# Nanobody variants against an Actinomyces glyoxalase-domain protein

The target is an Actinomyces glyoxalase/fosfomycin resistance/dioxygenase domain-containing protein.

Target sequence: MKADLSAYITFEGRAREALEHYQTALGGKVLIETFRKWGIPTAPGHEDDVVYGVLRTDDGFVLRVKDRASDEEPVEQGTAWALCLNGEEAERLTACWNALTEGATIIEPLQEMPWGDLNGALIDAFGIRWSVNIGSSE

Starting nanobody, numbered sequentially: QWQLVESGGGLVQAGGSLRLSCTASGFTFSSYYMGWYRQTAGNEREWVAFIDRKGVANYADSVKGRFTISRDNAKNTVYLQMNSLKPEDTAVYYCATISLDALPSRSWGQGTPVTVSS

The predicted pose of the binder on its target:
Amino acid sequence: MKADLSAYITFEGRAREALEHYQTALGGKVLIETFRKWGIPTAPGHEDDVVYGVLRTDDGFVLRVKDRASDEEPVEQGTAWALCLNGEEAERLTACWNALTEGATIIEPLQEMPWGDLNGALIDAFGIRWSVNIGSSE
Amino acid sequence: QWQLVESGGGLVQAGGSLRLSCTASGFTFSSYYMGWYRQTAGNEREWVAFIDRKGVANYADSVKGRFTISRDNAKNTVYLQMNSLKPEDTAVYYCATISLDALPSRSWGQGTPVTVSS
Repeated sequence: MKADLSAYITFEGRAREALEHYQTALGGKVLIETFRKWGIPTAPGHEDDVVYGVLRTDDGFVLRVKDRASDEEPVEQGTAWALCLNGEEAERLTACWNALTEGATIIEPLQEMPWGDLNGALIDAFGIRWSVNIGSSE
Repeated sequence: QWQLVESGGGLVQAGGSLRLSCTASGFTFSSYYMGWYRQTAGNEREWVAFIDRKGVANYADSVKGRFTISRDNAKNTVYLQMNSLKPEDTAVYYCATISLDALPSRSWGQGTPVTVSS
């Protein structure tokens, strides 16, 4: 099996919503397993929260998500990290950016930088930081 | 080497009782949630009972009041006491470890068949 590396993000009950949002933005296939399916007790109304979820994009990117179990530490996303989406396909990456902006806080609008790339940064509707860079084709 | 070995299955008449055991080796048993699942031919495995690291249990509706899960961390063993058995309880019963601390996963034993005759 080839090794992979991916983000593995914990949410507070919103992992399904987040993963579907990312599927809309990035494309690909989603797999979701629930606390109910695994028999793990939850607070009432949270039985269908995500024990494990995966988005596999057509480009081979992987995002993994979960919802915090009731006996785990509270979630703090912090400011130290971001997901970076980088490439040269301007139309496609602009569409990804536009989808990610739904409900987001824009830190830097997607705009041309002094070195010629388009670059932008946002905090998405779920509190996850993203940077998007679009290099010029040659 | 990780192992889960189920035992205690067999043939029993409706209304009868069985006690399943699952003994673990090769890992720190007390660090894991444990579960029992069952599978009939042509169907997915379905959850039956769950027990957390502190011994707090949860049950599928179809077995509540009839089945009891327990664990003995000193013996690395989880039990399923099955009372008031019905023909629809006929299945292969699997013990599982459940981990949520890293990449969530379930690890299975080889199963023990239970047949409940009418």

Every structure and binding outcome here is computed, and none is measured.

## Mutant 1

How would binding shift if the binder took on Y33→H in CDR1 and A102→G in CDR3?

Prediction: It would probably strengthen greatly. The starting design has no reliable placement; now G102 makes a backbone hydrogen bond to target Y8, while H33 has no lasting contact. Glycine's flexibility may help, though neither edit is isolated. Both carry forward.

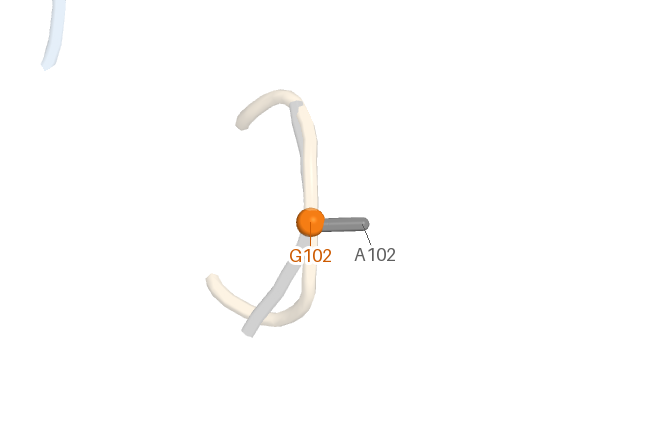
A102→G, with no target residue near enough to draw; close-ups show old side chains gray, new ones orange and target residues blue. Each close-up shows one of several predicted models, with close polar atoms joined by dashes; the text follows the consensus of the predictions, so the two can differ.

## Mutant 2

With I98→V and D101→G in CDR3, is binding tighter or looser than in the best design so far?

Prediction: About the same. V98 rests against target W38 and I40, which I98 only grazes, but G102 loses its hydrogen bond, perhaps offsetting that. Position 101 makes no lasting contact either way. Neither edit is kept.

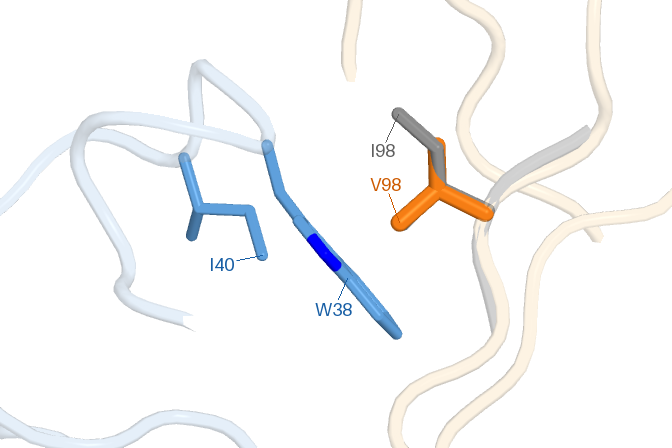
I98→V beside target W38 and I40.

## Mutant 3

Are F50→Y and N58→L in CDR2 likely to gain or lose affinity?

Prediction: Likely to lose a great deal, with no reliable placement. F50 lies against the target's G39–P41 loop, and N58 hydrogen-bonds to that loop's G39 backbone. Leucine's side chain cannot supply that bond, which may contribute.

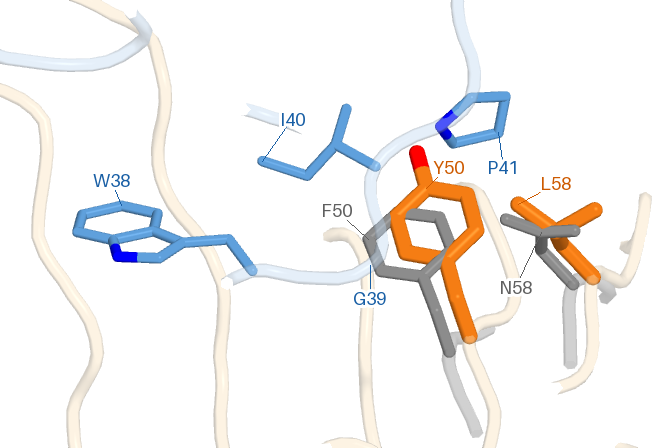
F50→Y and N58→L beside target W38–P41.

## Mutant 4

Do I98→V, P104→A, S105→V and R106→W in CDR3 weaken or strengthen the association?

Prediction: They weaken it sharply, leaving the binding geometry uncertain. P104 sits against target W38, V51 and Y52, and R106 forms a salt bridge with target E33. Alanine offers less surface and tryptophan no charge, both plausible costs.

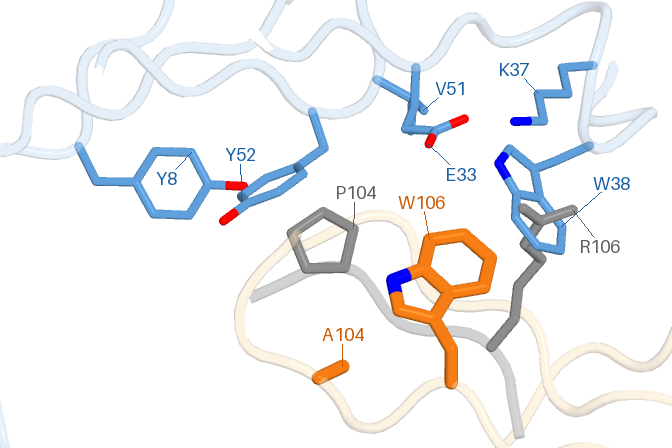
R106→W and P104→A near target E33, W38, V51 and Y52.

## Mutant 5

How would binding shift with F50→W in CDR2 and G102→L in CDR3?

Prediction: It would likely weaken greatly, and no convincing complex emerges. Both edits add bulk, which could crowd the target's G39–P41 loop or disturb the backbone bond to its Y8.

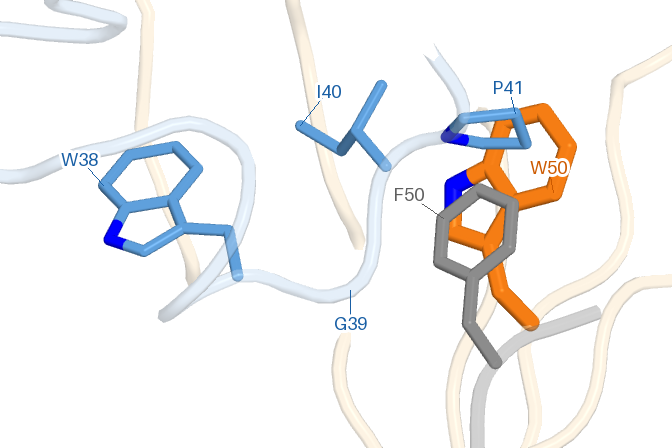
F50→W beside target W38–P41.

## Mutant 6

Would V56→A and A57→T in CDR2, with G102→A and L103→P in CDR3, make binding tighter or looser?

Prediction: Much looser. A102 touches target Y8 without glycine's hydrogen bond, and P103 keeps leucine's contact with target Y52 but loses Y8. Binder Y37 also leaves target W38. Positions 56 and 57 make no lasting contact, so a stiffer CDR3 may be responsible.

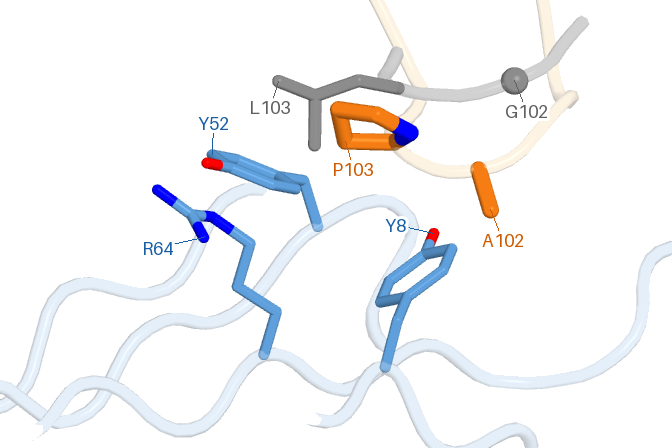
L103→P and G102→A near target Y8, Y52 and R64.

## Mutant 7

Is affinity likely to rise or fall with F50→S in CDR2 and I98→L, S99→Y and S105→W in CDR3?

Prediction: Likely to fall steeply, with no dependable placement. Serine lacks the ring that covers the target's G39–P41 loop. The three original CDR3 residues only brush target W38, and new aromatics may not fit there.

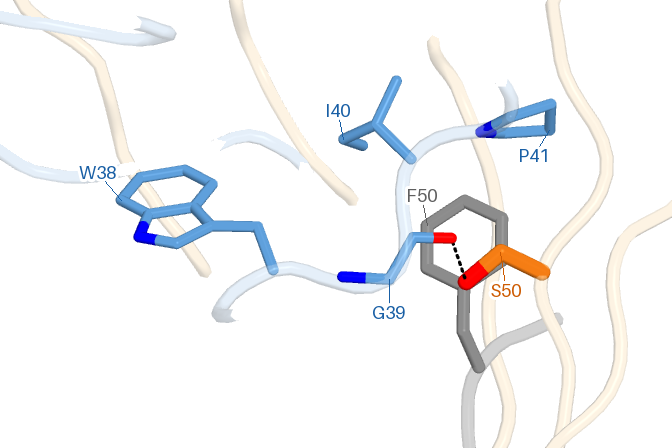
F50→S beside target W38–P41.

## Mutant 8

Do F50→M in CDR2 and S105→F in CDR3 weaken or strengthen the association?

Prediction: They weaken it greatly, and the binder's position becomes uncertain. Flexible methionine may replace the flat ring poorly against the target's G39–P41 loop, or F105 may crowd target W38.

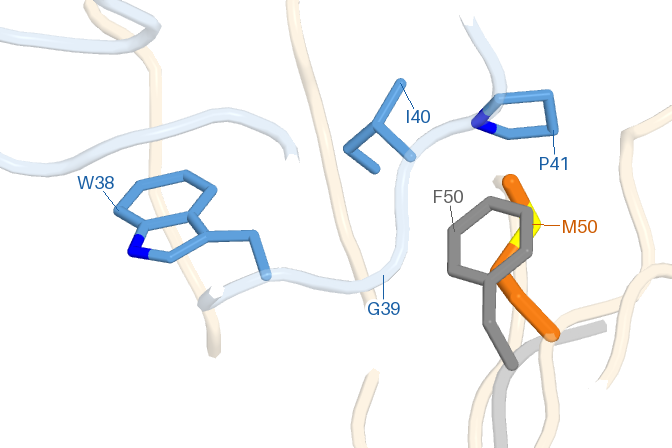
F50→M beside target W38–P41.

## Mutant 9

How would binding respond to P104→M and S105→L in CDR3?

Prediction: It would likely weaken greatly, leaving no trustworthy complex. P104 fits against target W38, V51 and Y52, while S105 skims W38. Methionine could suit that hydrophobic patch, so bulk at 105 is a suspect, though it is never tested alone.

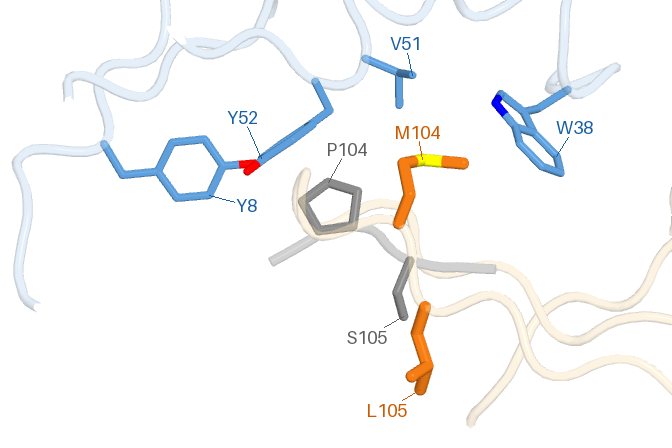
P104→M and S105→L near target W38, V51 and Y52.

## Mutant 10

With N58→F in CDR2 and R106→L in CDR3, does the binder hold more tightly or more loosely?

Prediction: Far more loosely. F58 still touches target P41, and L106 target W38, but the hydrogen bond to target G39 and the salt bridge to target E33 disappear. Hydrophobic contact apparently cannot replace this pair of polar links.

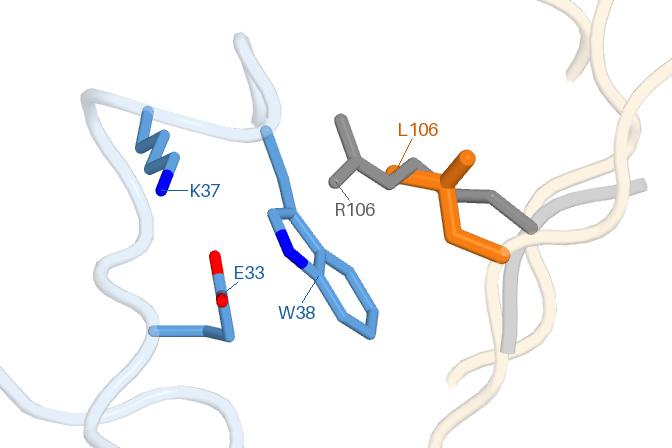
R106→L near target E33, K37 and W38.

## Mutant 11

Should V56→A in CDR2, with D101→G, G102→A and L103→P in CDR3, raise or lower affinity?

Prediction: It likely lowers it. As in mutant 6, A102 touches target Y8, but the hydrogen bond and L103's contact with that ring are gone. The loss is milder here, perhaps because G101, which grazes Y8, restores flexibility, or because binder A57 is retained.

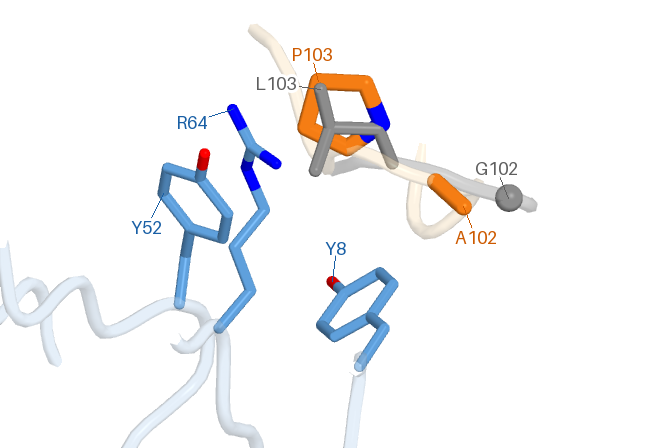
L103→P and G102→A near target Y8, Y52 and R64.

## Mutant 12

Do N58→T in CDR2 and R106→N in CDR3 weaken or strengthen the association?

Prediction: They weaken it sharply, with no reliable placement. Polarity alone seems insufficient: threonine may not reach the target's G39 backbone, and asparagine lacks arginine's length and charge for target E33.

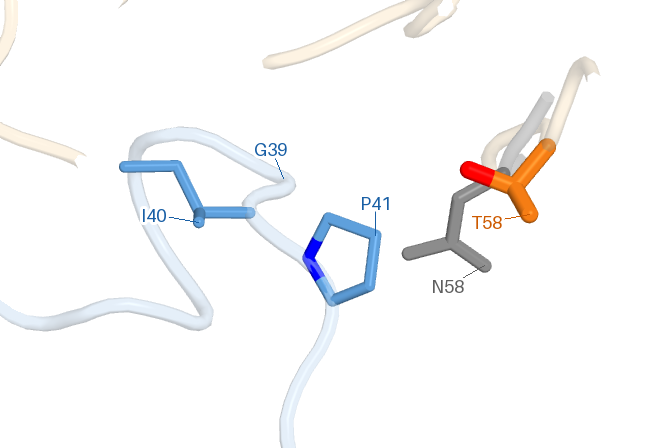
N58→T beside target G39, I40 and P41.

## Mutant 13

How would binding shift with F50→H in CDR2 and P104→L in CDR3?

Prediction: It would probably strengthen. H50 keeps a ring against the target's G39–P41 loop and adds a hydrogen bond to its W38 backbone. L104 retains proline's contacts and also reaches target E33.

Elsewhere, binder H33 hydrogen-bonds to target D71 and binder D52 meets target P41. These gains seem to outweigh losing binder Y37's hold on target W38 and binder E44's salt bridge to target K37. Both edits carry forward.

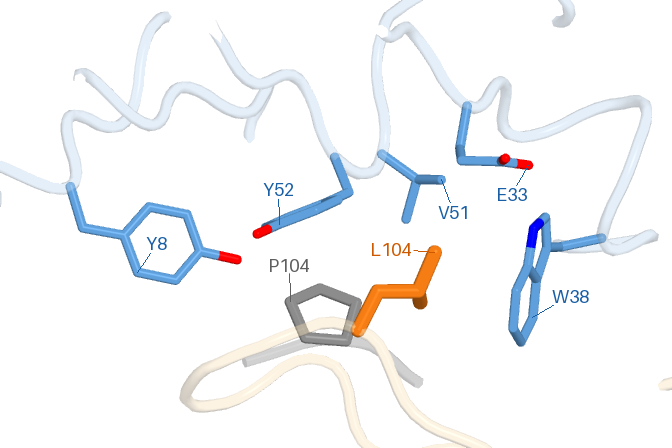
P104→L near target E33, W38, V51 and Y52.

## Mutant 14

With H50→F and A57→T in CDR2, and I98→V and L104→P in CDR3, is binding tighter or looser than in the best design so far?

Prediction: Much looser. Target W38 loses its hydrogen bond from position 50 and its packing from 98 and 104, and binder H33 releases target D71. Binder Y37 and W47 pick up contacts with W38, apparently too little to compensate.

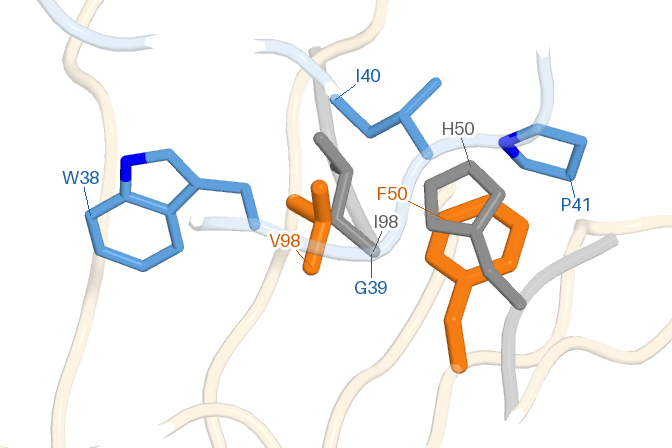
H50→F and I98→V beside target W38–P41.

## Mutant 15

Are H33→L in CDR1 and L104→P in CDR3 likely to gain or lose affinity?

Prediction: Likely to lose it. L33 trades the hydrogen bond to target D71 for contact with target I40, and P104 falls short of target E33. Binder H50 gains a bond to the target's G39 backbone but leaves its I40 and P41, while binder I98 leaves target W38. Thinner packing may explain the loss.

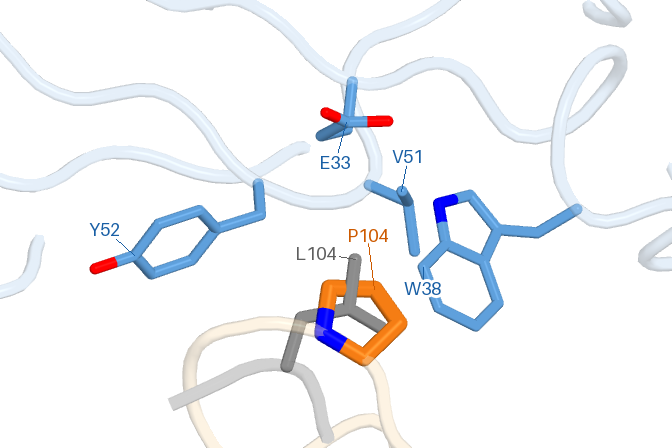
L104→P near target E33, W38, V51 and Y52.

## Mutant 16

Do T28→I and H33→L in CDR1, H50→F in CDR2 and L104→P in CDR3 weaken or strengthen the association?

Prediction: They strengthen it. Local contacts hardly explain why: I28 has no lasting contact, L33 again exchanges target D71 for I40, F50 touches only target G39, and P104 gives up target E33. Binder L100 and L103 also lose some packing.

However, framework W47 now meets target W38 and hydrogen-bonds to the target's R36 backbone, and binder R53 reaches target E72, suggesting a better overall seating. Only T28→I and H50→F separate this from mutant 15, so one or both reverse that outcome. All four edits carry forward.

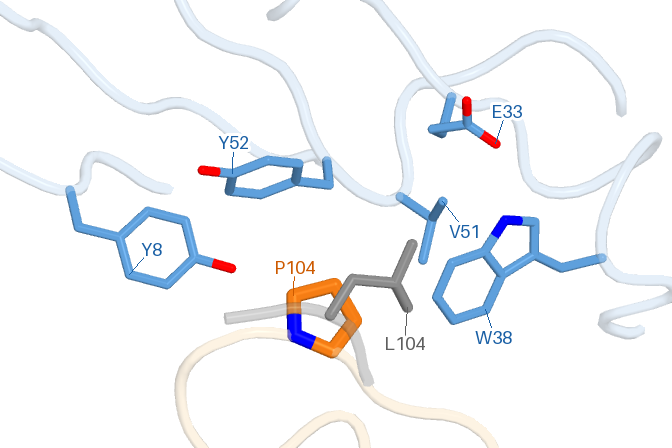
L104→P near target Y8, E33, W38, V51 and Y52.

## Mutant 17

How would binding shift with F50→L in CDR2 and G102→S, S105→D and R106→E in CDR3?

Prediction: It would likely weaken greatly, leaving no convincing complex. The edits remove the ring on target G39, the glycine bonded to target Y8 and the arginine on target W38. The two new acids may also repel target E33.

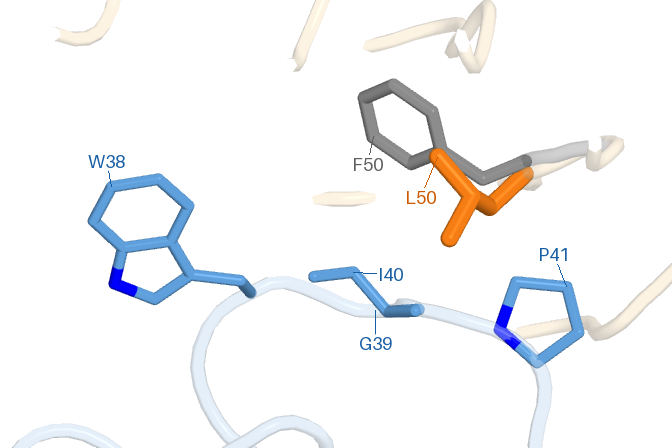
F50→L, laid onto the earlier design's pose, beside target W38–P41.

## What the predictions favor

Mutant 16 ranks best overall, with far better predicted binding than the start, from which it differs by T28→I, Y33→L and A102→G.

Final sequence: QWQLVESGGGLVQAGGSLRLSCTASGFIFSSYLMGWYRQTAGNEREWVAFIDRKGVANYADSVKGRFTISRDNAKNTVYLQMNSLKPEDTAVYYCATISLDGLPSRSWGQGTPVTVSS

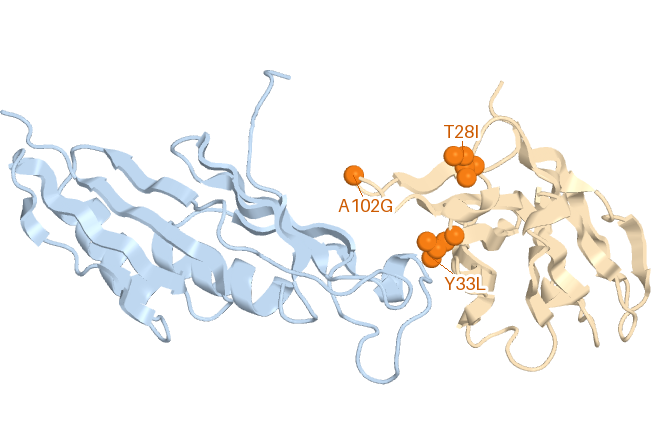
The final complex, target pale blue and binder pale orange, with side chains that differ from the start as orange spheres.

The predictions favor a binder that surrounds target W38 and the G39–P41 loop, using W47, L33, I98, a phenylalanine or histidine ring at 50, and N58's hydrogen-bonding amide. In CDR3, they favor flexible G102 for the backbone bond to target Y8, hydrophobic L103 and proline or leucine at 104 against target Y52, and long, positive R106. Binder R53 adds salt bridges to target D71 and E72.

The choices at 33, 50 and 104 appear to depend on their surroundings. Because edits always come in groups, the warnings are tentative: the predictions disfavor replacing N58, G102 or R106, putting proline at 103, enlarging S105, and giving position 50 a larger ring or none.